# Mutational analysis of an antibody Fv against a ComFB family protein

## The starting design

The starting design is an antibody Fv set against a largely helical surface of a late competence development ComFB family protein from Acidithiobacillus sp. All structures and binding outcomes here come from computation, and none has been measured.

Target sequence: MGRPINLFESLVEDVLRQFTDDEEEFCDAMAMALNGIQPHYYCRPETISMMNAAEAEMEDCRFQAEESAKKALTYVRHYPKPQKL

Starting design: VH: DVQLQESGPSLVKPSQTLSLTCSVTGDSITSDRWSWIRKFPGNRLEYMGYVDRYGYTYYNPSLKSRISITRDTSKNQYYLDLNSVTTEDTATYYCANMSRGYWGQGTLVTVSA VL: DIVLTQSPATLSVTPGNSVSLSCRASQSVDFFLHWYQQKSHESPRLLIKFADKRASGIPSRFSGSGSGTDFTLSINSVETEDFGMYFCQQNRNRPLTFGGGTKLEIK

Predicted structure:
């Protein structure tokens, strides 16, 4: 009985943690990646179990998460935010 | 420190299921993505798949109909099942955390009649 | 699948000299290219991530460069403990793939 959860928050985080240890880079890339995906909200854990069993739906979600995360990280790495002054 | 260790049979007969366990210490398997990789004779490495910190899985399409990766968070272990093996599945199997560079020692599994 | 072609297959070097190992991708992997070392009877060891970032604890004599399709691992002043196999690995596209390896051996 919690709030709805966006599936892509966990999927994008999982991808970005493969590529960066820098928390500022992570946060910037995470925000950019999530803003680039239509959210997929759910309330019940069994919804995820059903998606895993369907394989094709989960594969599509993982592909979207991977592509958005990698695009965001590529952008953030090439255009880092200005240094604090 | 994070340590990974593979365990399971070293010999499997063709058409059977190859089953391996990776035991993880020094970190929770719910904190990261955990992978299986294999190295064939001749030094060719193949990425097999992963289970992530939420239990979502990814499988290499070349193995998709035969592979299953599962976990038991209470034992801090994750598992590889590879169905319908042939002699071409003979390899050294590694469990790994790819992002941090932690690998198990590897276990040689030979598939022969 | 993205094919990673490493060259040369074997590289003989006298300790103290410097070497460069090549990895070429069949299509762009941006900077999602990583380097591993594997010595005899050991597990792979991550050296370089994202083309040019040394992993924790890796000596500064190891450096990486390149982007897109052409990547280089450089070892400045090779030491005796550096001999072994070196693999590149990409994770831009699924499935993740490895190169065929370069064996670095004593001349």
């Amino acid at each position: 009985m919690g709030r709805p959860i966006n599936l892509f928050e966990s999927l994008v985080e999982d991808v970005l943690r493969q590529f960066t240890d820098d928390e500022e880079e992570f946060c910037d890339a995470m925000a950019m990646a999530l803003n680039g995906i239509q959210p997929h909200y759910y309330c019940r854990p069994e919804t995820i179990s059903m998606m895993n069993a369907a394989e094709a739906e989960m594969e599509d979600c993982r592909f979207q998460a991977e592509e958005s995360a990698k695009k965001a990280l590529t952008y953030v790495r090439h255009y880092p935010k200005p240094q604090k002054l | 420190d994070v340590q990974l260790q593979e365990s399971g049979p070293s010999l499997v007969k063709p058409s059977q299921t190859l089953s391996l366990t990776c035991s993880v210490t020094g970190d929770s398997i719910t904190s990261d993505r955990w992978s299986w990789i294999r190295k064939f004779p001749g030094n060719r490495l193949e990425y097999m798949g992963y289970v992530d910190r939420y239990g979502y899985t990814y499988y290499n399409p070349s193995l998709k109909s035969r592979i299953s990766i599962t976990r038991d968070t209470s034992k801090n272990q994750y598992y590889l099942d590879l169905n319908s093996v042939t002699t071409e599945d003979t390899a050294t199997y590694y469990c790994a955390n790819m992002s941090r560079g932690y690998w198990g020692q590897g276990t040689l599994v030979t598939v022969s009649a | 699948d993205i094919v990673l072609t490493q060259s040369p297959a074997t590289l003989s070097v006298t300790p103290g000299n410097s070497v460069s190992l090549s990895c070429r991708a069949s299509q762009s992997v941006d900077f999602f290219l990583h380097w591993y070392q594997q010595k005899s009877h050991e597990s792979p060891r991550l050296l370089i991530k994202f083309a040019d970032k040394r992993a924790s604890g890796i000596p500064s004599r190891f450096s990486g460069s390149g982007s897109g399709t052409d990547f280089t691992l450089s070892i400045n002043s090779v030491e005796t403990e550096d001999f072994g196999m070196y693999f590149c690995q990409q994770n831009r596209n699924r499935p993740l793939t490895f190169g065929g390896g370069t064996k670095l051996e004593i001349k």

Numbering is sequential along each chain. Antibody residues are labelled heavy or light, and all others belong to the target.

In CDR-H2, heavy Y56 lies against target L7, L11, I48, M58 and R62, with heavy Y54 beside it on S10. Salt bridges join heavy R33 to D14 and E66, heavy D52 to R62, and heavy R53 to E13. Light F32 and F50 meet target F19, while light F31 rests on T74, R77 and H78. Light K49, D52 and R92 pair with D21, R77 and E67, respectively.

Each variant is built on and compared with the current lead, initially the starting design.

## Heavy Y56K/light F32Y

Engineered into the starting design, heavy Y56K/light F32Y is predicted to loosen binding greatly. The variant cannot be placed reliably, so its contacts are unknown. Lysine would bring a positive charge to the hydrophobic patch beside target R62, and tyrosine adds a hydroxyl where light F32 meets F19 and K70. Either could be costly.

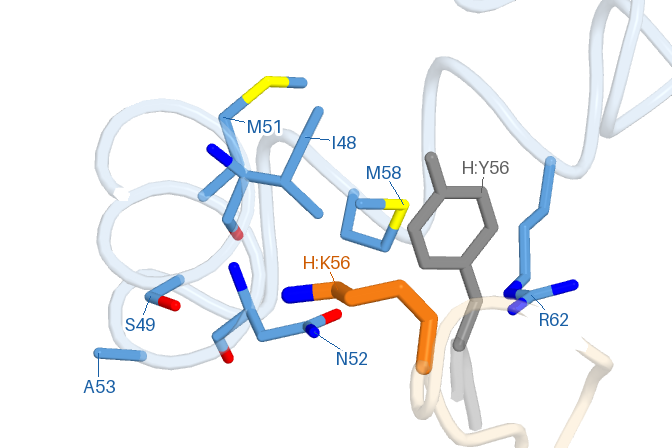
Heavy Y56K near target I48, M58 and R62, laid onto the earlier pose, with the old side chain gray, the new one orange and target residues blue. The close-ups each come from a single predicted structure, whose polar contacts are dashed; only those that persist from model to model count as bonds in the text.

## Heavy G55S/light F31I

When introduced into this binder, heavy G55S/light F31I severely impairs predicted binding. No dependable pose emerges. Heavy G55 only grazes target N52, but glycine may permit a CDR-H2 turn that serine strains. Branched isoleucine may also fit poorly where the light F31 ring lies on T74, R77 and H78.

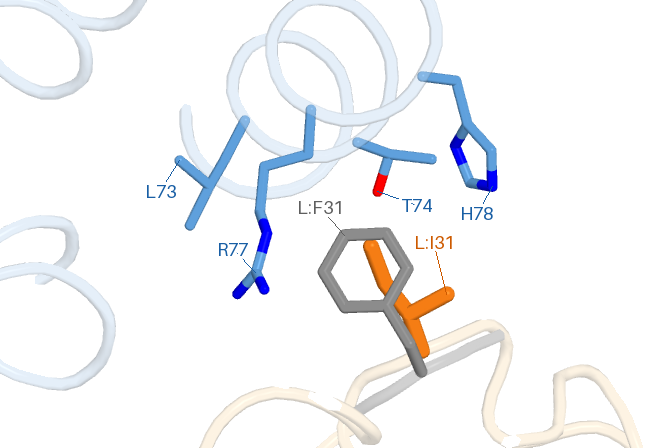
Light F31I with target L73, T74, R77 and H78.

## Light F31A/N91S

In the light F31A/N91S variant, predicted recognition of the target is essentially intact. Light A31 keeps only a faint contact with R77, while light S91 retains the asparagine's packing on F19 and backbone hydrogen bond to K70. The pose shifts: heavy Y54 reaches L7 and L11, and heavy R33 leaves D14 and Q18. The light F31 ring thus appears dispensable, although repacking may offset its loss. The variant is not carried forward.

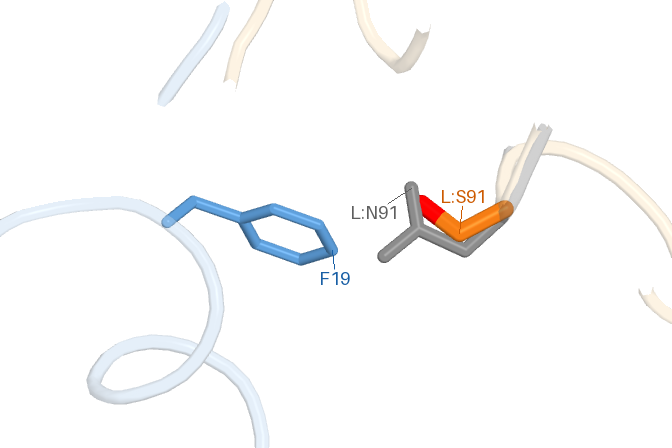
Light N91S beside target F19.

## Heavy R33D/light F32Q

Heavy R33D/light F32Q sharply weakens predicted binding. The arrangement of the complex is uncertain. Aspartate would face target D14 and E66 with their own charge, where arginine forms salt bridges. Polar glutamine also seems a poor substitute for an aromatic ring against F19.

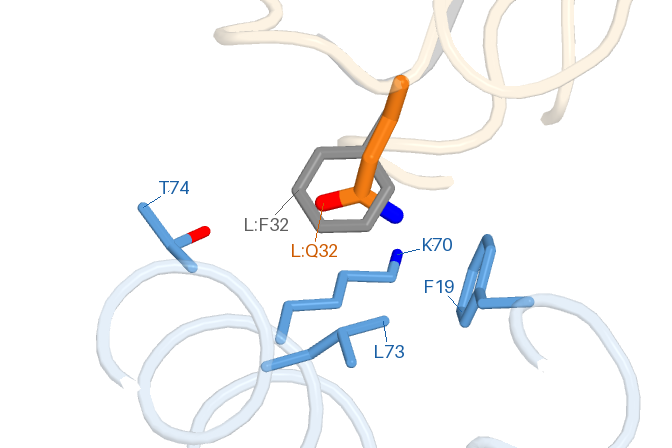
Light F32Q, laid onto the earlier pose, with target F19, K70, L73 and T74.

## Heavy Y54D/light R94Q

Engineered into the current lead, heavy Y54D/light R94Q is expected to loosen binding. The model gives no trustworthy placement. Aspartate replaces the ring on target S10 with a charge near the hydrophobic patch, which is plausibly unfavorable. In CDR-L3, glutamine replaces an arginine that rests on E66, with an effect that cannot be separated.

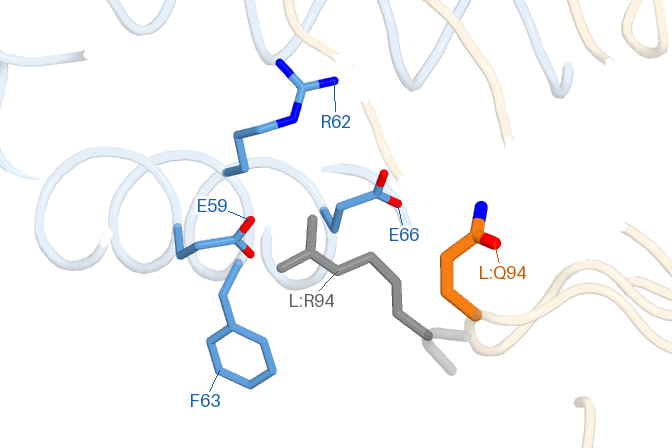
Light R94Q with target E59, R62, F63 and E66.

## Heavy D52R/R53K

When introduced together, heavy D52R/R53K impair modelled binding. The pose is unresolved. Arginine at heavy 52 would remove a like-charge approach to target D14, but would also turn the salt bridge with R62 into a repulsion. Heavy R53K keeps the charge that pairs with E13, though with different reach and geometry.

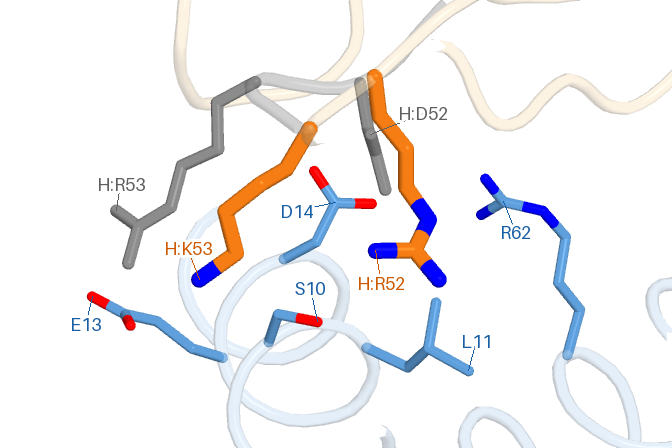
Heavy D52R/R53K, laid onto the earlier pose, near target S10, E13, D14 and R62.

## Heavy D52H/S99T

In the heavy D52H/S99T variant, predicted recognition is poorer. Its contacts cannot be assigned with confidence. Histidine lacks the negative charge that pairs with target R62, and threonine adds a methyl group where heavy S99, in CDR-H3, lies close against Q18. A lost salt bridge and crowding are both possible causes.

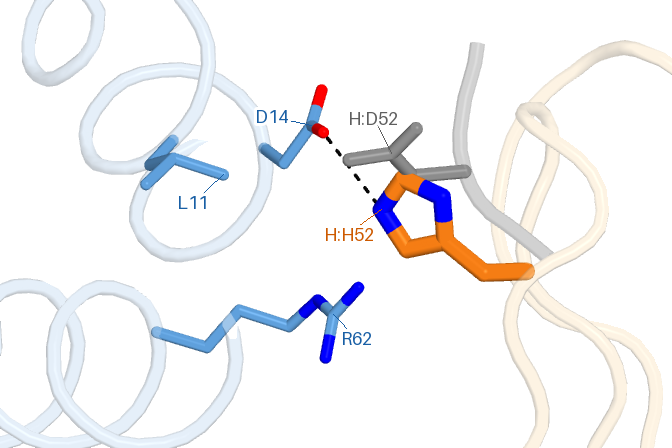
Heavy D52H with target L11, D14 and R62.

## Heavy Y54F/light R94L

Heavy Y54F/light R94L strengthens predicted binding and becomes the current lead. Where the tyrosine meets only target S10, heavy F54 settles among L7, S10, L11, I48 and M58. Light L94 gives up the arginine's contact with E66 and finds no lasting replacement.

The pose shifts, moving heavy D52 away from the like charge of D14 and bringing heavy R53 onto S10, while heavy R33 loses D14 and Q18. Without a hydroxyl to bury, the ring probably suits the hydrophobic patch better, but neither mutation is tested alone.

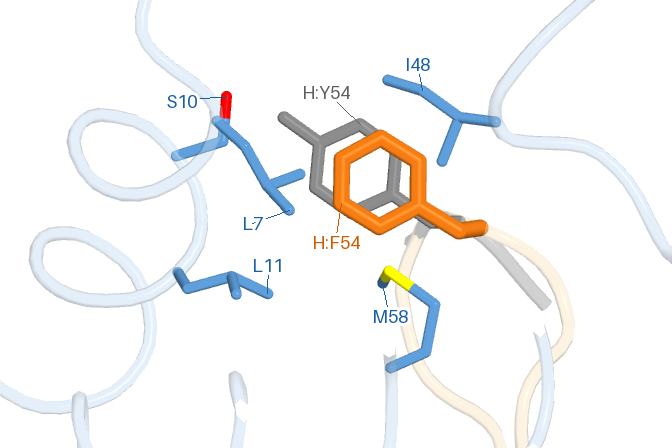
Heavy Y54F with target L7, S10, L11, I48 and M58, the old binder laid onto the new pose.

## Heavy R33Y/F54Y

Engineered into the new lead, heavy R33Y/F54Y is computed to loosen binding drastically. No reliable complex is obtained. Tyrosine at heavy 33 cannot maintain the salt bridge with target E66, and tyrosine at heavy 54 restores a hydroxyl to a ring now surrounded by mostly nonpolar side chains. Both may contribute.

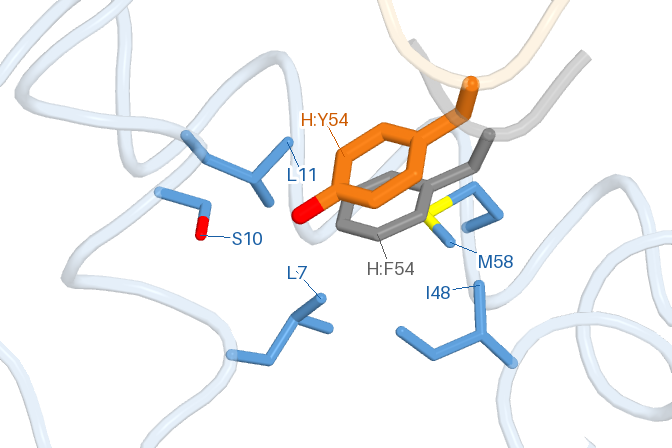
Heavy F54Y with target L7, S10, L11, I48 and M58.

## Heavy S99K/light F32R

When introduced into the lead, heavy S99K/light F32R greatly impairs predicted binding. The variant's position on the target is unclear. Heavy S99 lies against R17 and Q18, and light F32 against F19, K70 and L73. Each mutation would therefore put a long, positive side chain next to a positive target residue, suggesting repulsion or crowding.

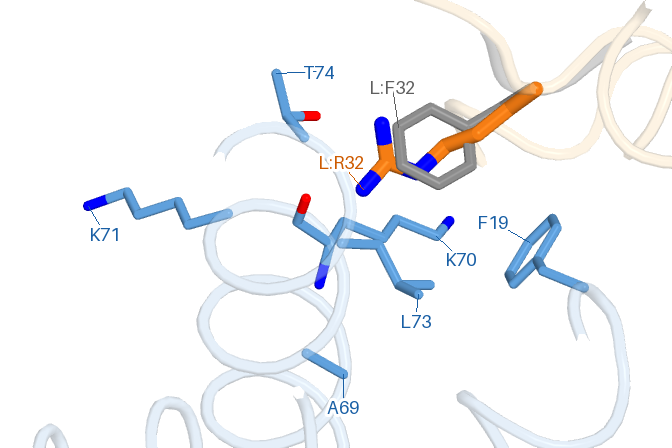
Light F32R, laid onto the earlier pose, near target F19, K70, L73 and T74.

## Heavy Y58F/light F31E

In the heavy Y58F/light F31E variant, predicted recognition is better, and it takes over as the current lead. Light E31 keeps the ring's packing on target R77 and H78, and adds a salt bridge to R77 and a hydrogen bond to H78. Heavy F58 loses the tyrosine's marginal contact with R62.

Elsewhere, heavy F54 gains a backbone hydrogen bond with N52, and heavy D52 packs against R62. Heavy R33 comes near the like charge of R62, and hydrogen bonds from heavy Y50, Y56 and T57 are lost. Charge complementarity at light 31 is the likeliest source of the gain, though heavy Y58F may share in it.

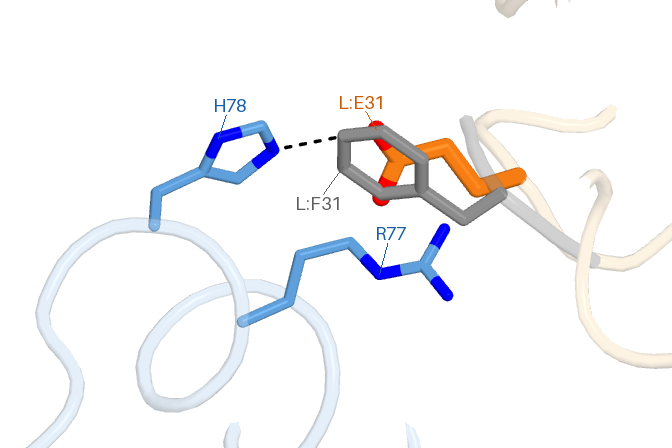
Light F31E with target R77 and H78.

## Heavy D32I/light F32H

Heavy D32I/light F32H strongly weakens predicted binding. No pose is secure enough to interpret. Isoleucine would remove the like charge near target D14, but could disturb CDR-H1. Histidine is smaller and more polar than phenylalanine, and probably covers F19, K70 and L73 less well.

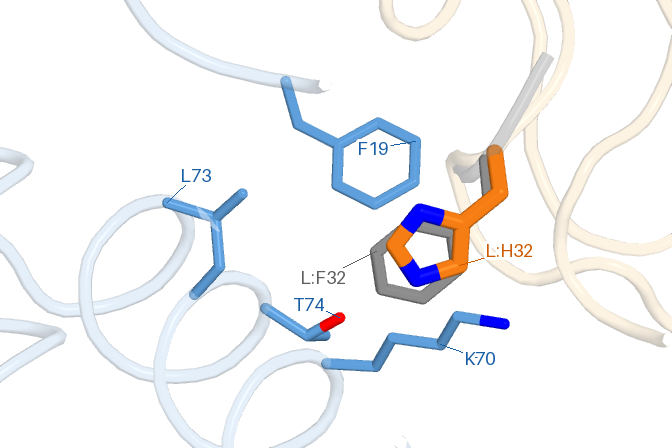
Light F32H with target F19, K70, L73 and T74.

## Heavy R33Y/S99Q

Engineered into the current lead, heavy R33Y/S99Q is predicted to loosen binding substantially. The model does not settle on a placement. Removing the arginine would ease repulsion with target R62 but forfeit the E66 salt bridge, and glutamine may be too large for the serine's place against Q18.

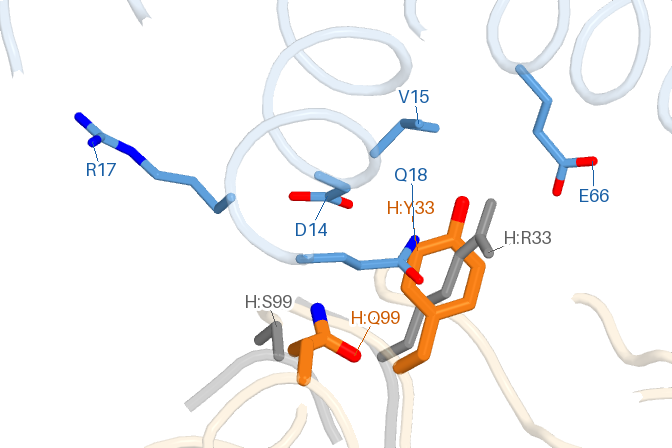
Heavy R33Y/S99Q with target D14, V15, R17, Q18 and E66.

## Heavy R33Y/F54Y with heavy F58 and light E31 present

When introduced into this later lead, heavy R33Y/F54Y again impairs predicted binding, though less severely. This time the contacts can be read. Heavy Y33 rests on target D14, and the E66 salt bridge is gone. Heavy Y54 keeps L7 and L11 but loses S10, I48 and the backbone hydrogen bond with N52. Hydrogen bonds from heavy Y50, Y56 and T57 return, apparently without making up for these losses.

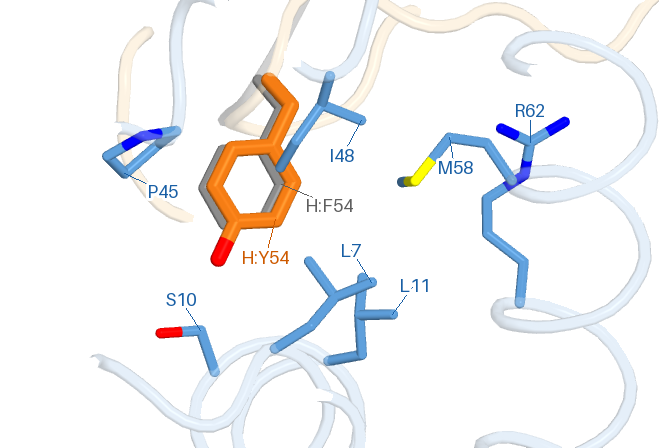
Heavy F54Y near target L7, S10, L11, I48 and M58.

## Heavy D32G/D52E

In the heavy D32G/D52E variant, modelled recognition is poorer. Heavy G32 sheds the like charge near target D14 and only brushes that residue. Heavy E52 keeps the packing and salt bridge with R62, but its longer side chain brings a carboxylate close to D14. The repulsion thus seems to be relocated, and glycine may also make CDR-H1 more flexible.

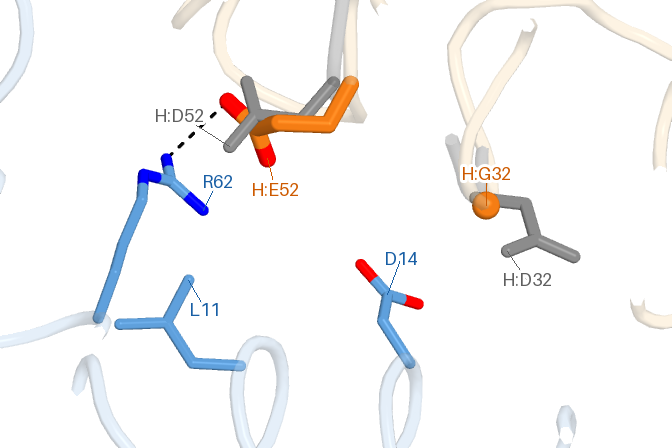
Heavy D32G/D52E with target L11, D14 and R62.

## Heavy R53K/light K49H

Heavy R53K/light K49H weakens predicted binding by a wide margin. In the lead, heavy R53 lies on target S10 and pairs with D14, whereas the lysine pairs with E13. The framework residue light K49 packs against F19 and forms a salt bridge with D21, but histidine retains only a glancing contact with F19.

Heavy R33 regains D14 and Q18, while the heavy F54 bond with N52 and the packing of light E31 on R77 disappear. Losses on both chains probably add up.

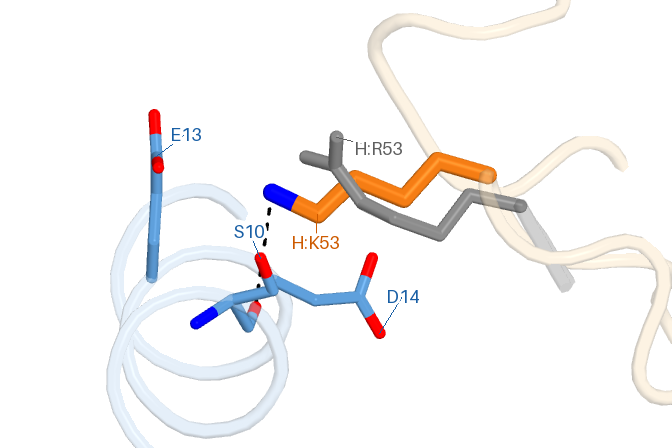
Heavy R53K with target S10, E13 and D14.

## Heavy G101D/light D30E

Engineered into the current lead, heavy G101D/light D30E is predicted to tighten binding, and it is carried forward. Heavy 101 makes no persistent target contact as either glycine or aspartate. Light E30 just reaches T74, which the shorter aspartate does not. These contacts do not explain the gain, and an effect on loop shape or overall charge is only a possibility.

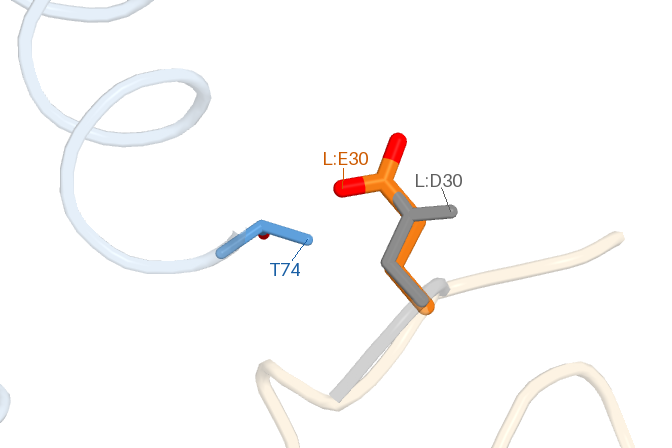
Light D30E beside target T74.

## The best design

The best design carries heavy Y54F/Y58F/G101D and light D30E/F31E/R94L. Its predicted binding is far better than that of the starting design, and its interface is modelled with confidence.

Final sequence: VH: DVQLQESGPSLVKPSQTLSLTCSVTGDSITSDRWSWIRKFPGNRLEYMGYVDRFGYTFYNPSLKSRISITRDTSKNQYYLDLNSVTTEDTATYYCANMSRDYWGQGTLVTVSA VL: DIVLTQSPATLSVTPGNSVSLSCRASQSVEEFLHWYQQKSHESPRLLIKFADKRASGIPSRFSGSGSGTDFTLSINSVETEDFGMYFCQQNRNLPLTFGGGTKLEIK

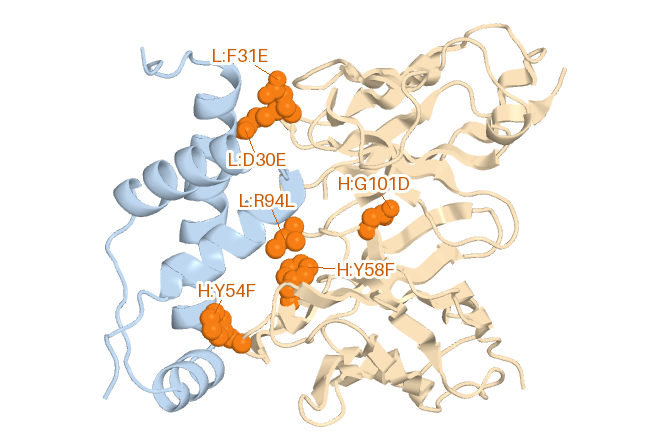
The final complex, with the target pale blue, the binder pale orange and side chains that differ from the start as orange spheres.

## What the target wants from a binder

The predictions favor aromatic cover of two hydrophobic areas. Heavy F54 occupies the patch of target L7, L11 and I48, with heavy Y56 alongside on M58 and R62. Light F32 and F50 cover F19 and L73.

Around these, the predictions favor matched charges. Light E31 and D52 pair with target R77, and heavy D52 with R62. Positive side chains serve the target's acids: heavy R33 with E66, heavy R53 with D14, light K49 with D21, light K53 with E25 and light R92 with E67. A small serine at heavy 99 fits against Q18, while heavy 58 and light 94 need no direct contact.

The predictions argue against more polar or charged replacements for heavy F54, heavy Y56 and light F32, and against enlarging heavy S99. They also disfavor replacing heavy R33, D52 or R53, even with the same charge at heavy 52 or 53, or giving up light K49. Because every variant changes two residues, these preferences are inferences from paired mutations.